Interviewer: The target is ribosome-binding factor A, a bacterial protein that helps the small ribosomal subunit mature, and the binder is a nanobody.

Target sequence: MADRDRKNLKFANILKYQITQIIQKELSDPRIGFITITNIKISSDRRRATVYVSILGDEKQKKESLKGLTSAAGFIRHTLSRKIETRFTPEIEFIEDINPATRVEEILREIEGSKEQ

Starting nanobody: QVQLQESGGGSVQPGGSLTLSCAASGYSVRSMHMGWFRQAPGKENEGVAAIRARSGSTTYADSVKGRFTISRDNAKDTVYLRMNSLKPEDTAIYYCASIKVDRELGRREFYWGQGTQVTVSS

Predicted complex (target, then binder):
């Protein structure tokens, strides 16, 4: 694995921990329900982070939770910049991960198959 | 202010059953969103089941649908997780969680229990 990829994985794990803490301890928006971060993908230039979330609730609770998280994205980015000593904090986007285990496994299998060719 | 205490964890063989309890104090269980989460060693925290404040409508993670049932007893301020057909992959620390929502003040308060161990092995 290239050094850049290894550094991005370490950075994603730091973001996952910190964003989880912010969601649980620092967000007060009542629309936000039970959230689990299932994955974070960071763009190669580290300017964007896509945060995949699993939301435990009915469809209304899921929609409200995603709206609340999206509204909080700026606050989360600002809070991250104060908690993590880095020159650039990525912009944060939340996407619901509807079938996290199946989707991730399918994507990984496709990538592995392509490399074999 | 809200305190959650889990109990009922233990060791069982595959195919066995357990029922977890979560006793809440400091606020009415009926008025909070209640849920169960679990964390296995070396794995991510996973939401398992939830019951909505007031309406009592329930939701489940795909991994436990048909095997686990969340319920609540509002008179005792207790939430239950009945786990049937247990598998080794259900081995984890199970946490009770609650969300107290005050929409007039625009506040959301999240509470965790201490956790209870469930081990499924032959």
């Amino acid at each position: 694995m290239a050094d850049r990829d290894r550094k991005n994985l370490k950075f994603a794990n730091i973001l996952k921990y910190q964003i989880t803490q912010i969601i649980q301890k620092e967000l007060s928006d009542p629309r936000i329900g039970f959230i689990t971060i299932t994955n974070i993908k960071i763009s190669s230039d580290r300017r964007r982070a896509t945060v995949y979330v699993s939301i435990l609730g009915d469809e209304k609770q899921k929609k409200e939770s995603l709206k609340g998280l999206t509204s909080a994205a700026g606050f989360i980015r600002h809070t991250l910049s104060r908690k993590i000593e880095t020159r650039f904090t990525p912009e944060i986007e939340f996407i619901e991960d509807i079938n996290p285990a199946t989707r991730v496994e399918e994507i990984l299998r496709e990538i592995e198959g392509s490399k074999e060719q | 202010q809200v305190q959650l205490q889990e109990s009922g964890g233990g060791s069982v063989q595959p195919g066995g059953s357990l029922t977890l309890s979560c006793a809440a104090s400091g606020y009415s269980v009926r008025s909070m969103h209640m849920g169960w989460f679990r964390q296995a060693p070396g794995k991510e925290n996973e939401g398992v089941a939830a019951i909505r404040a007031r309406s009592g409508s329930t939701t489940y993670a795909d991994s436990v649908k048909g095997r686990f049932t969340i319920s609540r007893d509002n008179a005792k301020d207790t939430v239950y997780l009945r786990m049937n057909s247990l598998k080794p992959e259900d081995t984890a620390i199970y946490y009770c969680a609650s969300i107290k929502v005050d929409r007039e003040l625009g506040r959301r308060e999240f509470y965790w229990g201490q956790g209870t161990q469930v081990t499924v092995s032959s």

Where is the site?

Designer: It spans the target's loop from L27 to F34, with nearby K16, I23, Q24 and T36, and a second patch at L56, G57, D58, K60 and Q61. Numbering runs sequentially along each chain, with no antibody scheme. The structures and the effect of every edit are computed, not measured.

Interviewer: Does the first step, T59→Y in the nanobody's CDR2, improve predicted binding?

Designer: Yes. Threonine rests against target G57 and D58, and the larger tyrosine also reaches L56 and Q61, which may explain the gain. Elsewhere, binder G47 gains a backbone hydrogen bond to target T36, while binder E44 loses its salt bridge to target K16 and binder A97 leaves target F34. This becomes the working design.

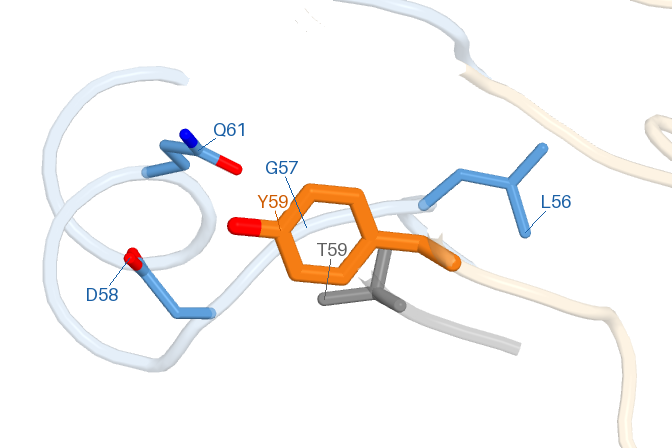
T59→Y beside target L56, G57, D58 and Q61, with the old side chain gray, the new one orange and target residues blue. Only one of the repeated predictions is pictured each time, with dashes for its possible hydrogen bonds; only those that persist from model to model count as bonds in the text.

Interviewer: With Y59→F, plus I99→V and R107→S in CDR3, is the variant expected to keep, gain or lose binding?

Designer: Likely to lose a great deal, and no reliable complex emerges. The edits remove the tyrosine's hydroxyl, shorten a side chain lying against target G33 and F34, and take away the arginine beside target S28. Their effects can't be separated.

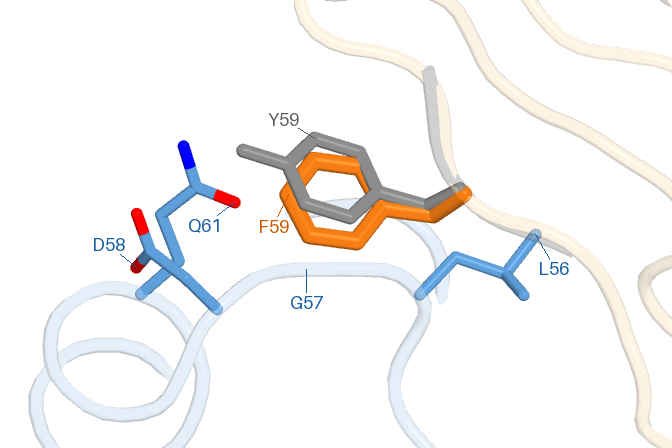
Y59→F overlaid on the earlier pose, near target L56, G57, D58 and Q61.

Interviewer: If G35→N in CDR1 were made with S98→N and R108→K in CDR3, would the predicted grip loosen?

Designer: Yes, sharply, leaving the pose uncertain. Binder G35 and S98 only graze target F34, but R108 hydrogen-bonds to the backbone of target I23, L27, I32 and G33. Lysine keeps the charge without arginine's broad array of donors, a plausible cost, though either asparagine could also contribute.

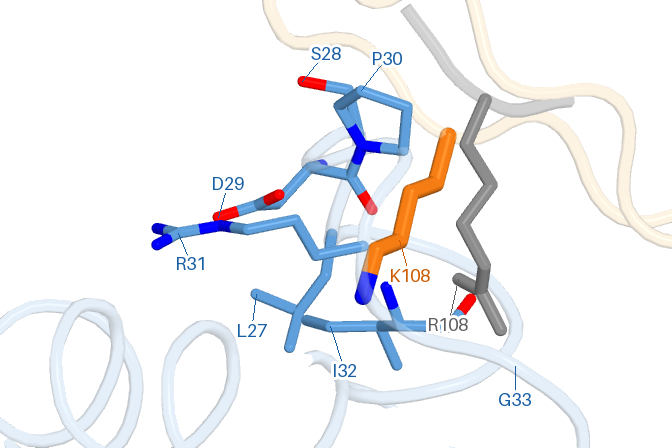
R108→K overlaid on the earlier pose, beside the target loop from L27 to G33.

Interviewer: Are Y59→F, R108→G and F110→L expected to increase affinity?

Designer: No; a large decrease is expected, without a trustworthy pose. Glycine removes the side chain that bonds to the target's loop, leucine replaces a CDR3 ring lying against target Q24 and F34, and position 59 again loses its hydroxyl.

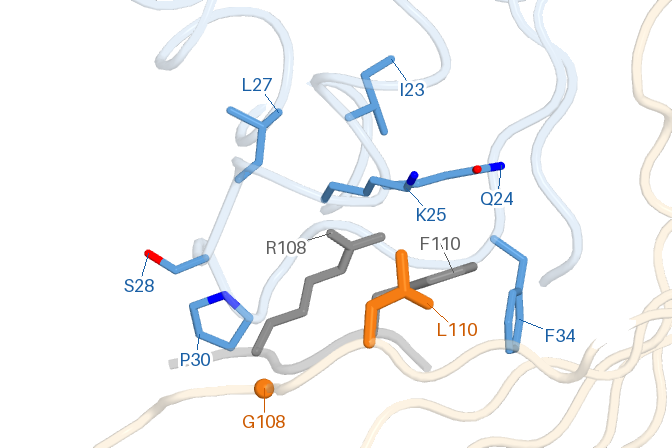
R108→G and F110→L overlaid on the earlier pose, near target I23, Q24, L27, S28 and F34.

Interviewer: Up, down or flat: predicted binding after R52→L and Y59→K in CDR2, with S98→Y and V101→F in CDR3?

Designer: Far down, and the binder's placement is unclear. The CDR2 edits replace both side chains resting against target Q61. The others put rings where smaller residues meet target F34 and P30, so crowding is possible.

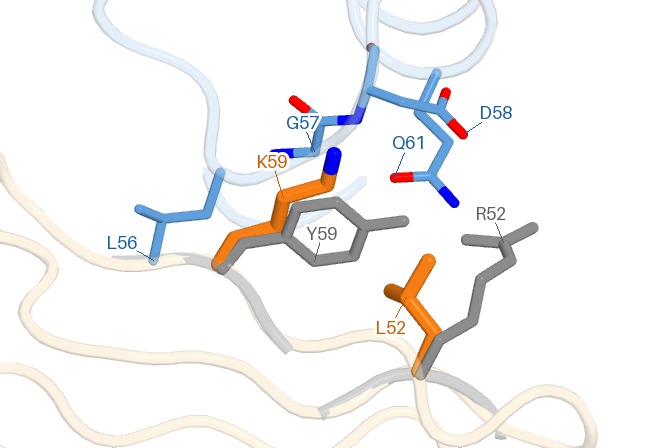
Y59→K and R52→L overlaid on the earlier pose, near target L56, G57, D58 and Q61.

Interviewer: Would S28→T in CDR1, together with Y59→T, R103→Y and F110→Q, likely compromise the hold?

Designer: Unlikely; the hold is predicted to tighten. Binder position 28 stays clear of the target, and the restored T59 keeps only target G57. In CDR3, Y103 brushes target P30, where arginine had no steady contact, and Q110 meets target Q24 and F34 more lightly than phenylalanine. Binder A97 returns to target F34. These contacts don't readily explain the gain, but all four edits enter the working design.

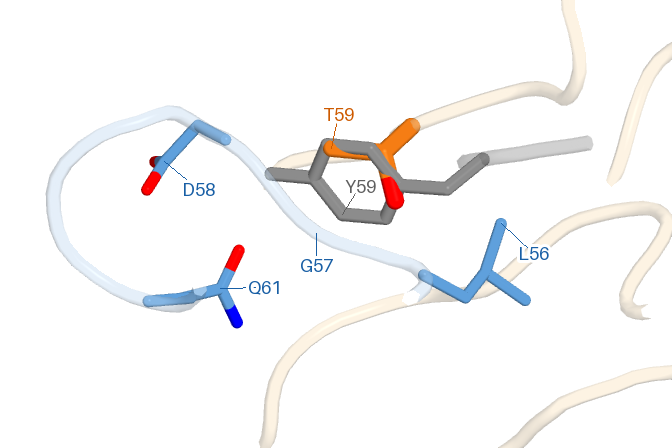
Y59→T beside target L56, G57, D58 and Q61.

Interviewer: Do R52→E, Y103→R and Q110→F improve predicted binding?

Designer: No, they make it much worse. Glutamate only skims target Q61, where arginine rested against it, and brings negative charge toward the acidic target D58. R103 still brushes target P30. F110 regains fuller contact with target Q24 and F34, so closer packing there isn't enough to carry this combination.

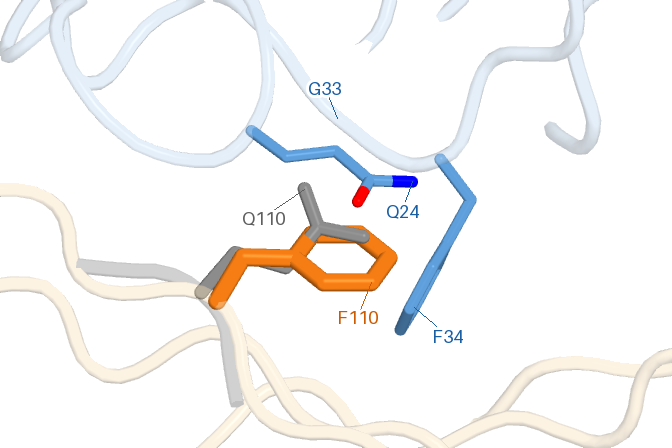
Q110→F beside target Q24, G33 and F34.

Interviewer: Is A97→Y in CDR3 expected to keep, gain or lose binding?

Designer: Likely to lose binding. Both side chains contact target F34, but with tyrosine, binder R108 trades its backbone bond to target G33 for one to D29, and binder Q110 settles against target Q24. The added bulk may be shifting the fit.

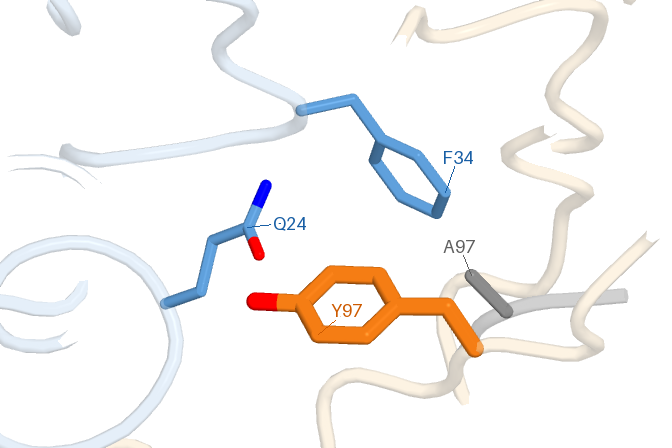
A97→Y beside target Q24 and F34.

Interviewer: If G35→D, R52→K and I99→M were made, would the modelled grip loosen?

Designer: Yes, greatly, and the complex is poorly defined. Aspartate puts a charge near the hydrophobic target F34, while flexible methionine replaces the branched side chain against target G33 and F34. Lysine shortens the residue by target Q61. Any of these could matter.

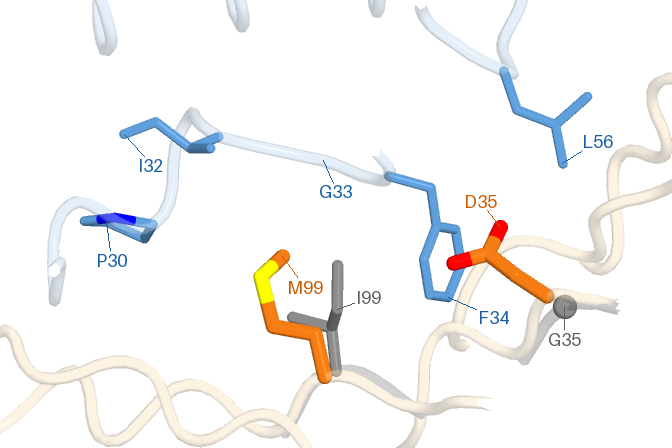
I99→M and G35→D overlaid on the earlier pose, near target G33, F34 and L56.

Interviewer: Are G35→V, R52→S and A97→S expected to increase affinity?

Designer: No; a steep decrease is expected, with no dependable pose. Valine adds bulk near target F34, and serine adds polarity at position 97 beside the same ring. Position 52 loses the long side chain that reached target Q61.

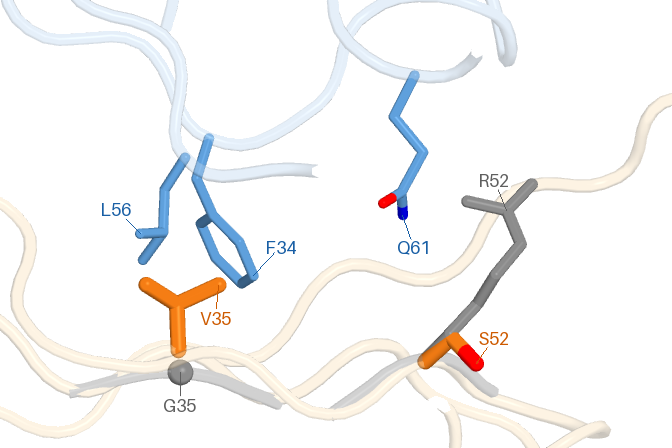
R52→S and G35→V overlaid on the earlier pose, near target F34, L56 and Q61.

Interviewer: Up, down or flat: predicted binding after R52→A, S98→R and I99→L?

Designer: Well down, and the docking is uncertain. Alanine is probably too short for target Q61, arginine brings bulk and charge near target F34, and leucine changes the branching against target G33 and F34.

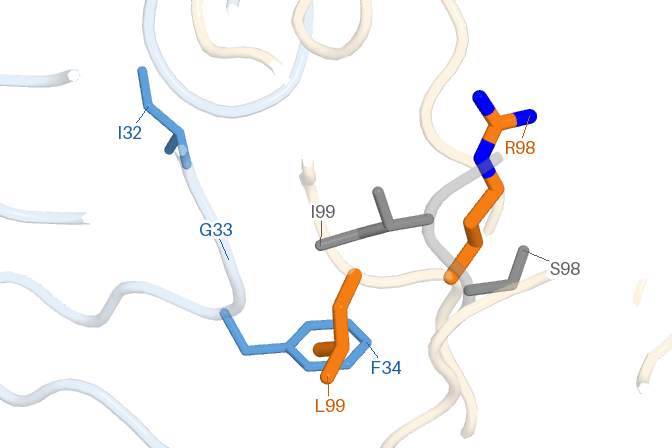
I99→L and S98→R overlaid on the earlier pose, near target I32, G33 and F34.

Interviewer: Would S98→T alone likely compromise the hold?

Designer: Yes, the predicted hold weakens. Threonine grazes target F34 just as serine does, so the contacts don't explain the loss.

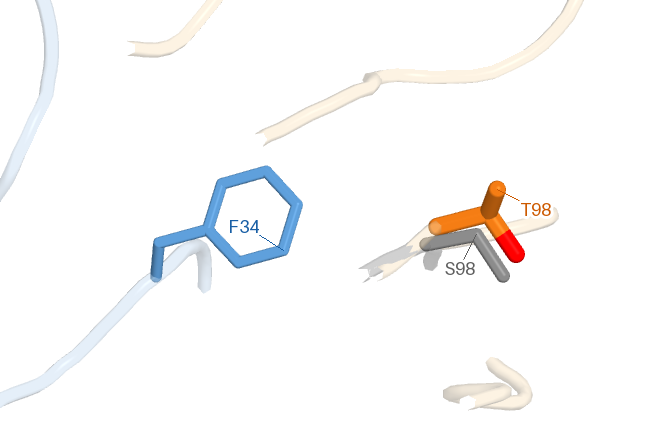
S98→T beside target F34.

Interviewer: Does S98→L improve predicted binding?

Designer: No, it makes it worse. Leucine also has only glancing contact with target F34. Since both a polar and a hydrophobic enlargement lose, the small serine may suit the local shape of CDR3.

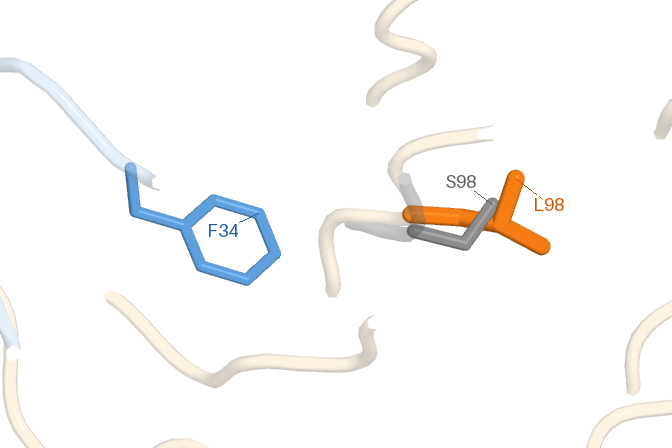
S98→L beside target F34.

Interviewer: With S31→D in CDR1, and K100→R and G106→I in CDR3, is the variant expected to keep, gain or lose binding?

Designer: Likely to gain binding. Positions 31 and 100 have no steady target contact before or after, and I106 skims target S28 and P30, as glycine did. The differences appear in CDR2: S57 hydrogen-bonds to target D58 and T59 to its backbone, although R52 comes near the like-charged target K60. The benefit may be indirect, and no single edit can take the credit. All three join the working design.

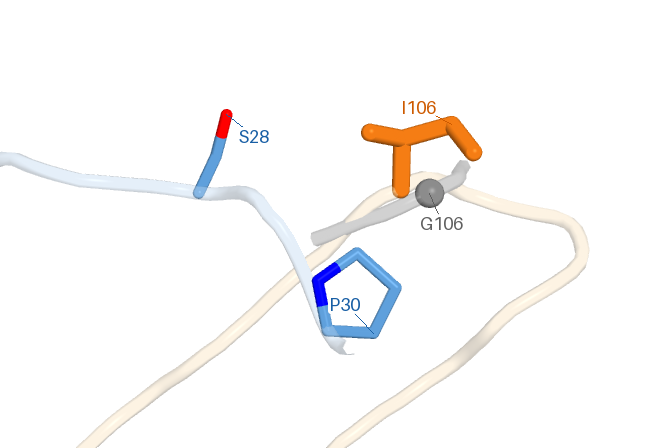
G106→I beside target S28 and P30.

Interviewer: If A97→L were made, would the predicted grip loosen?

Designer: Yes, severely. Leucine still contacts target F34, but binder R52 loses its salt bridge to target D58 and moves away from K60, and binder S57 loses its bond to D58. As with tyrosine, extra bulk here seems to disturb contacts elsewhere.

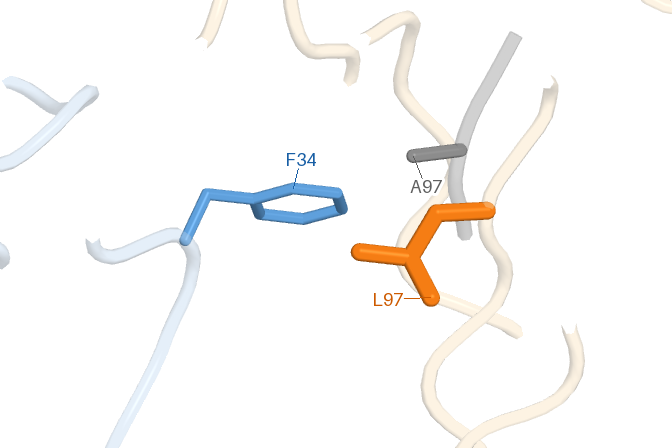
A97→L beside target F34.

Interviewer: Are R52→D and R54→D in CDR2, with I99→L and Y103→R, expected to increase affinity?

Designer: No; a large decrease is expected, and no convincing pose remains. Aspartate at 52 could repel its former partner, target D58, whereas binder R54 had no steady contact to lose. Leucine reshapes the surface against target G33 and F34. The Y103 edit removes a ring that, in this working design, rests on target P30 and hydrogen-bonds to its backbone.

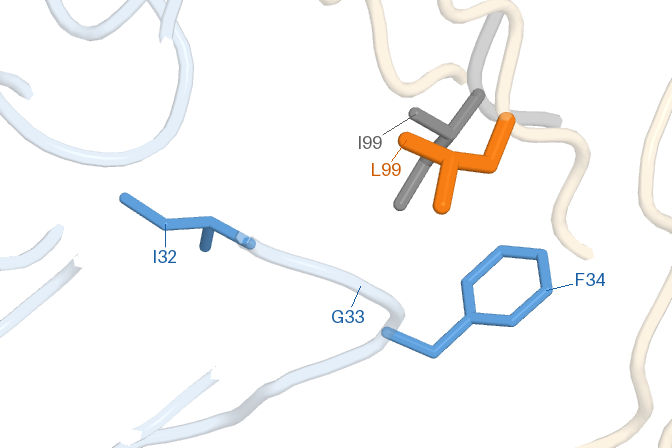
I99→L beside target I32, G33 and F34.

Interviewer: Up, down or flat: predicted binding after T59→S, S98→V and R108→F?

Designer: Far down, with the arrangement in doubt. Phenylalanine can't supply arginine's hydrogen bonds to the backbone of target I23, I32 and G33. Valine again enlarges position 98 near target F34, and serine trims the residue touching target G57 and D58.

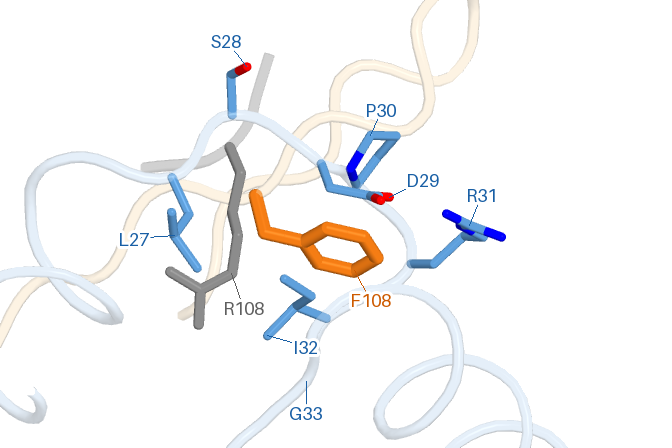
R108→F overlaid on the earlier pose, beside the target loop from L27 to G33.

Interviewer: Would R52→E, with E104→P, I106→R and Q110→F in CDR3, likely compromise the hold?

Designer: Yes, heavily, in the prediction. R106 gains a salt bridge to target D29, F110 adds target F34 to its Q24 contact, and position 104 stays out of contact. But E52 gives up the salt bridge to target D58 and only skims Q61. Binder S57 and T59 lose their bonds to target D58, and Y103 its bond to target P30. Those losses appear to outweigh the gains.

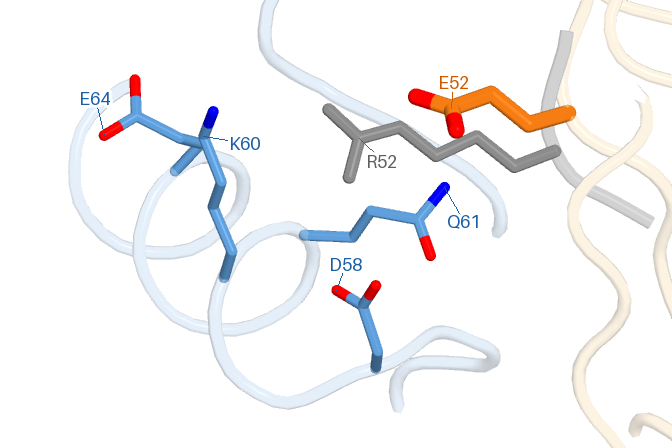
R52→E beside target D58, K60, Q61 and E64.

Interviewer: Do I99→V, Y103→R and I106→V improve predicted binding?

Designer: No, they make it much worse, and the pose can't be trusted. The valines shorten side chains at target G33 and F34 and near target S28 and P30. Arginine again displaces the tyrosine against target P30.

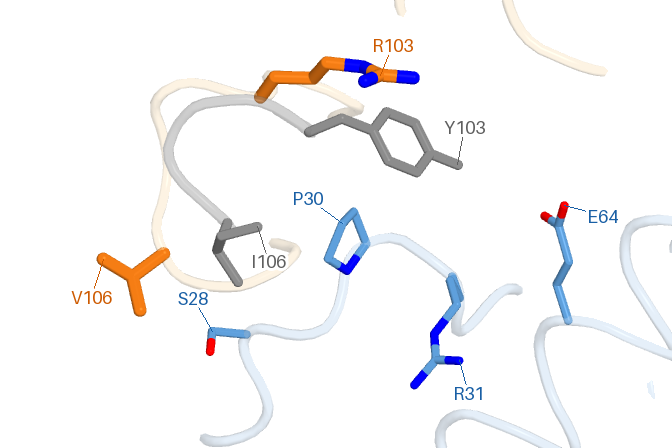
Y103→R and I106→V overlaid on the earlier pose, near target S28, P30, R31 and E64.

Interviewer: Which design is best overall?

Designer: The one carrying S28→T, S31→D, K100→R, R103→Y, G106→I and F110→Q, with position 59 back at threonine. It is predicted to bind far better than the start, and its interface is modelled with confidence.

Final nanobody: QVQLQESGGGSVQPGGSLTLSCAASGYTVRDMHMGWFRQAPGKENEGVAAIRARSGSTTYADSVKGRFTISRDNAKDTVYLRMNSLKPEDTAIYYCASIRVDYELIRREQYWGQGTQVTVSS

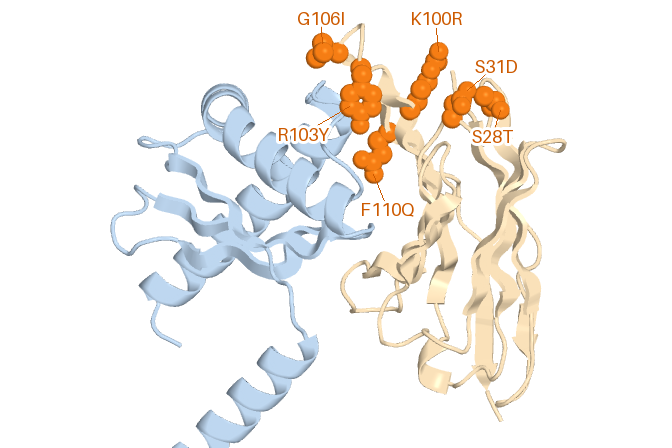
The final complex, with the target pale blue, the binder pale orange and side chains that differ from the start as orange spheres.

Interviewer: What does this target want from a binder?

Designer: The predictions favor a close-fitting, largely hydrophobic pocket for target F34, made by binder H33, F37, A50, A97 and I99, with G35 and S98 staying small.

Along the target's loop, they favor arginine at binder 108 for backbone hydrogen bonds, with V101 and the aromatic Y103 against target P30. Binder Q110 and W112 meet target Q24, and binder E44 pairs with target K16. At target D58, they favor the positive binder R52, supported by the hydrogen-bonding S57 and T59.

The clearest thing to avoid is enlarging binder A97 or S98, where single edits lower predicted binding. Every variant replacing G35, R52, I99 or R108 also fares far worse, though always with other edits present, so those warnings are less certain.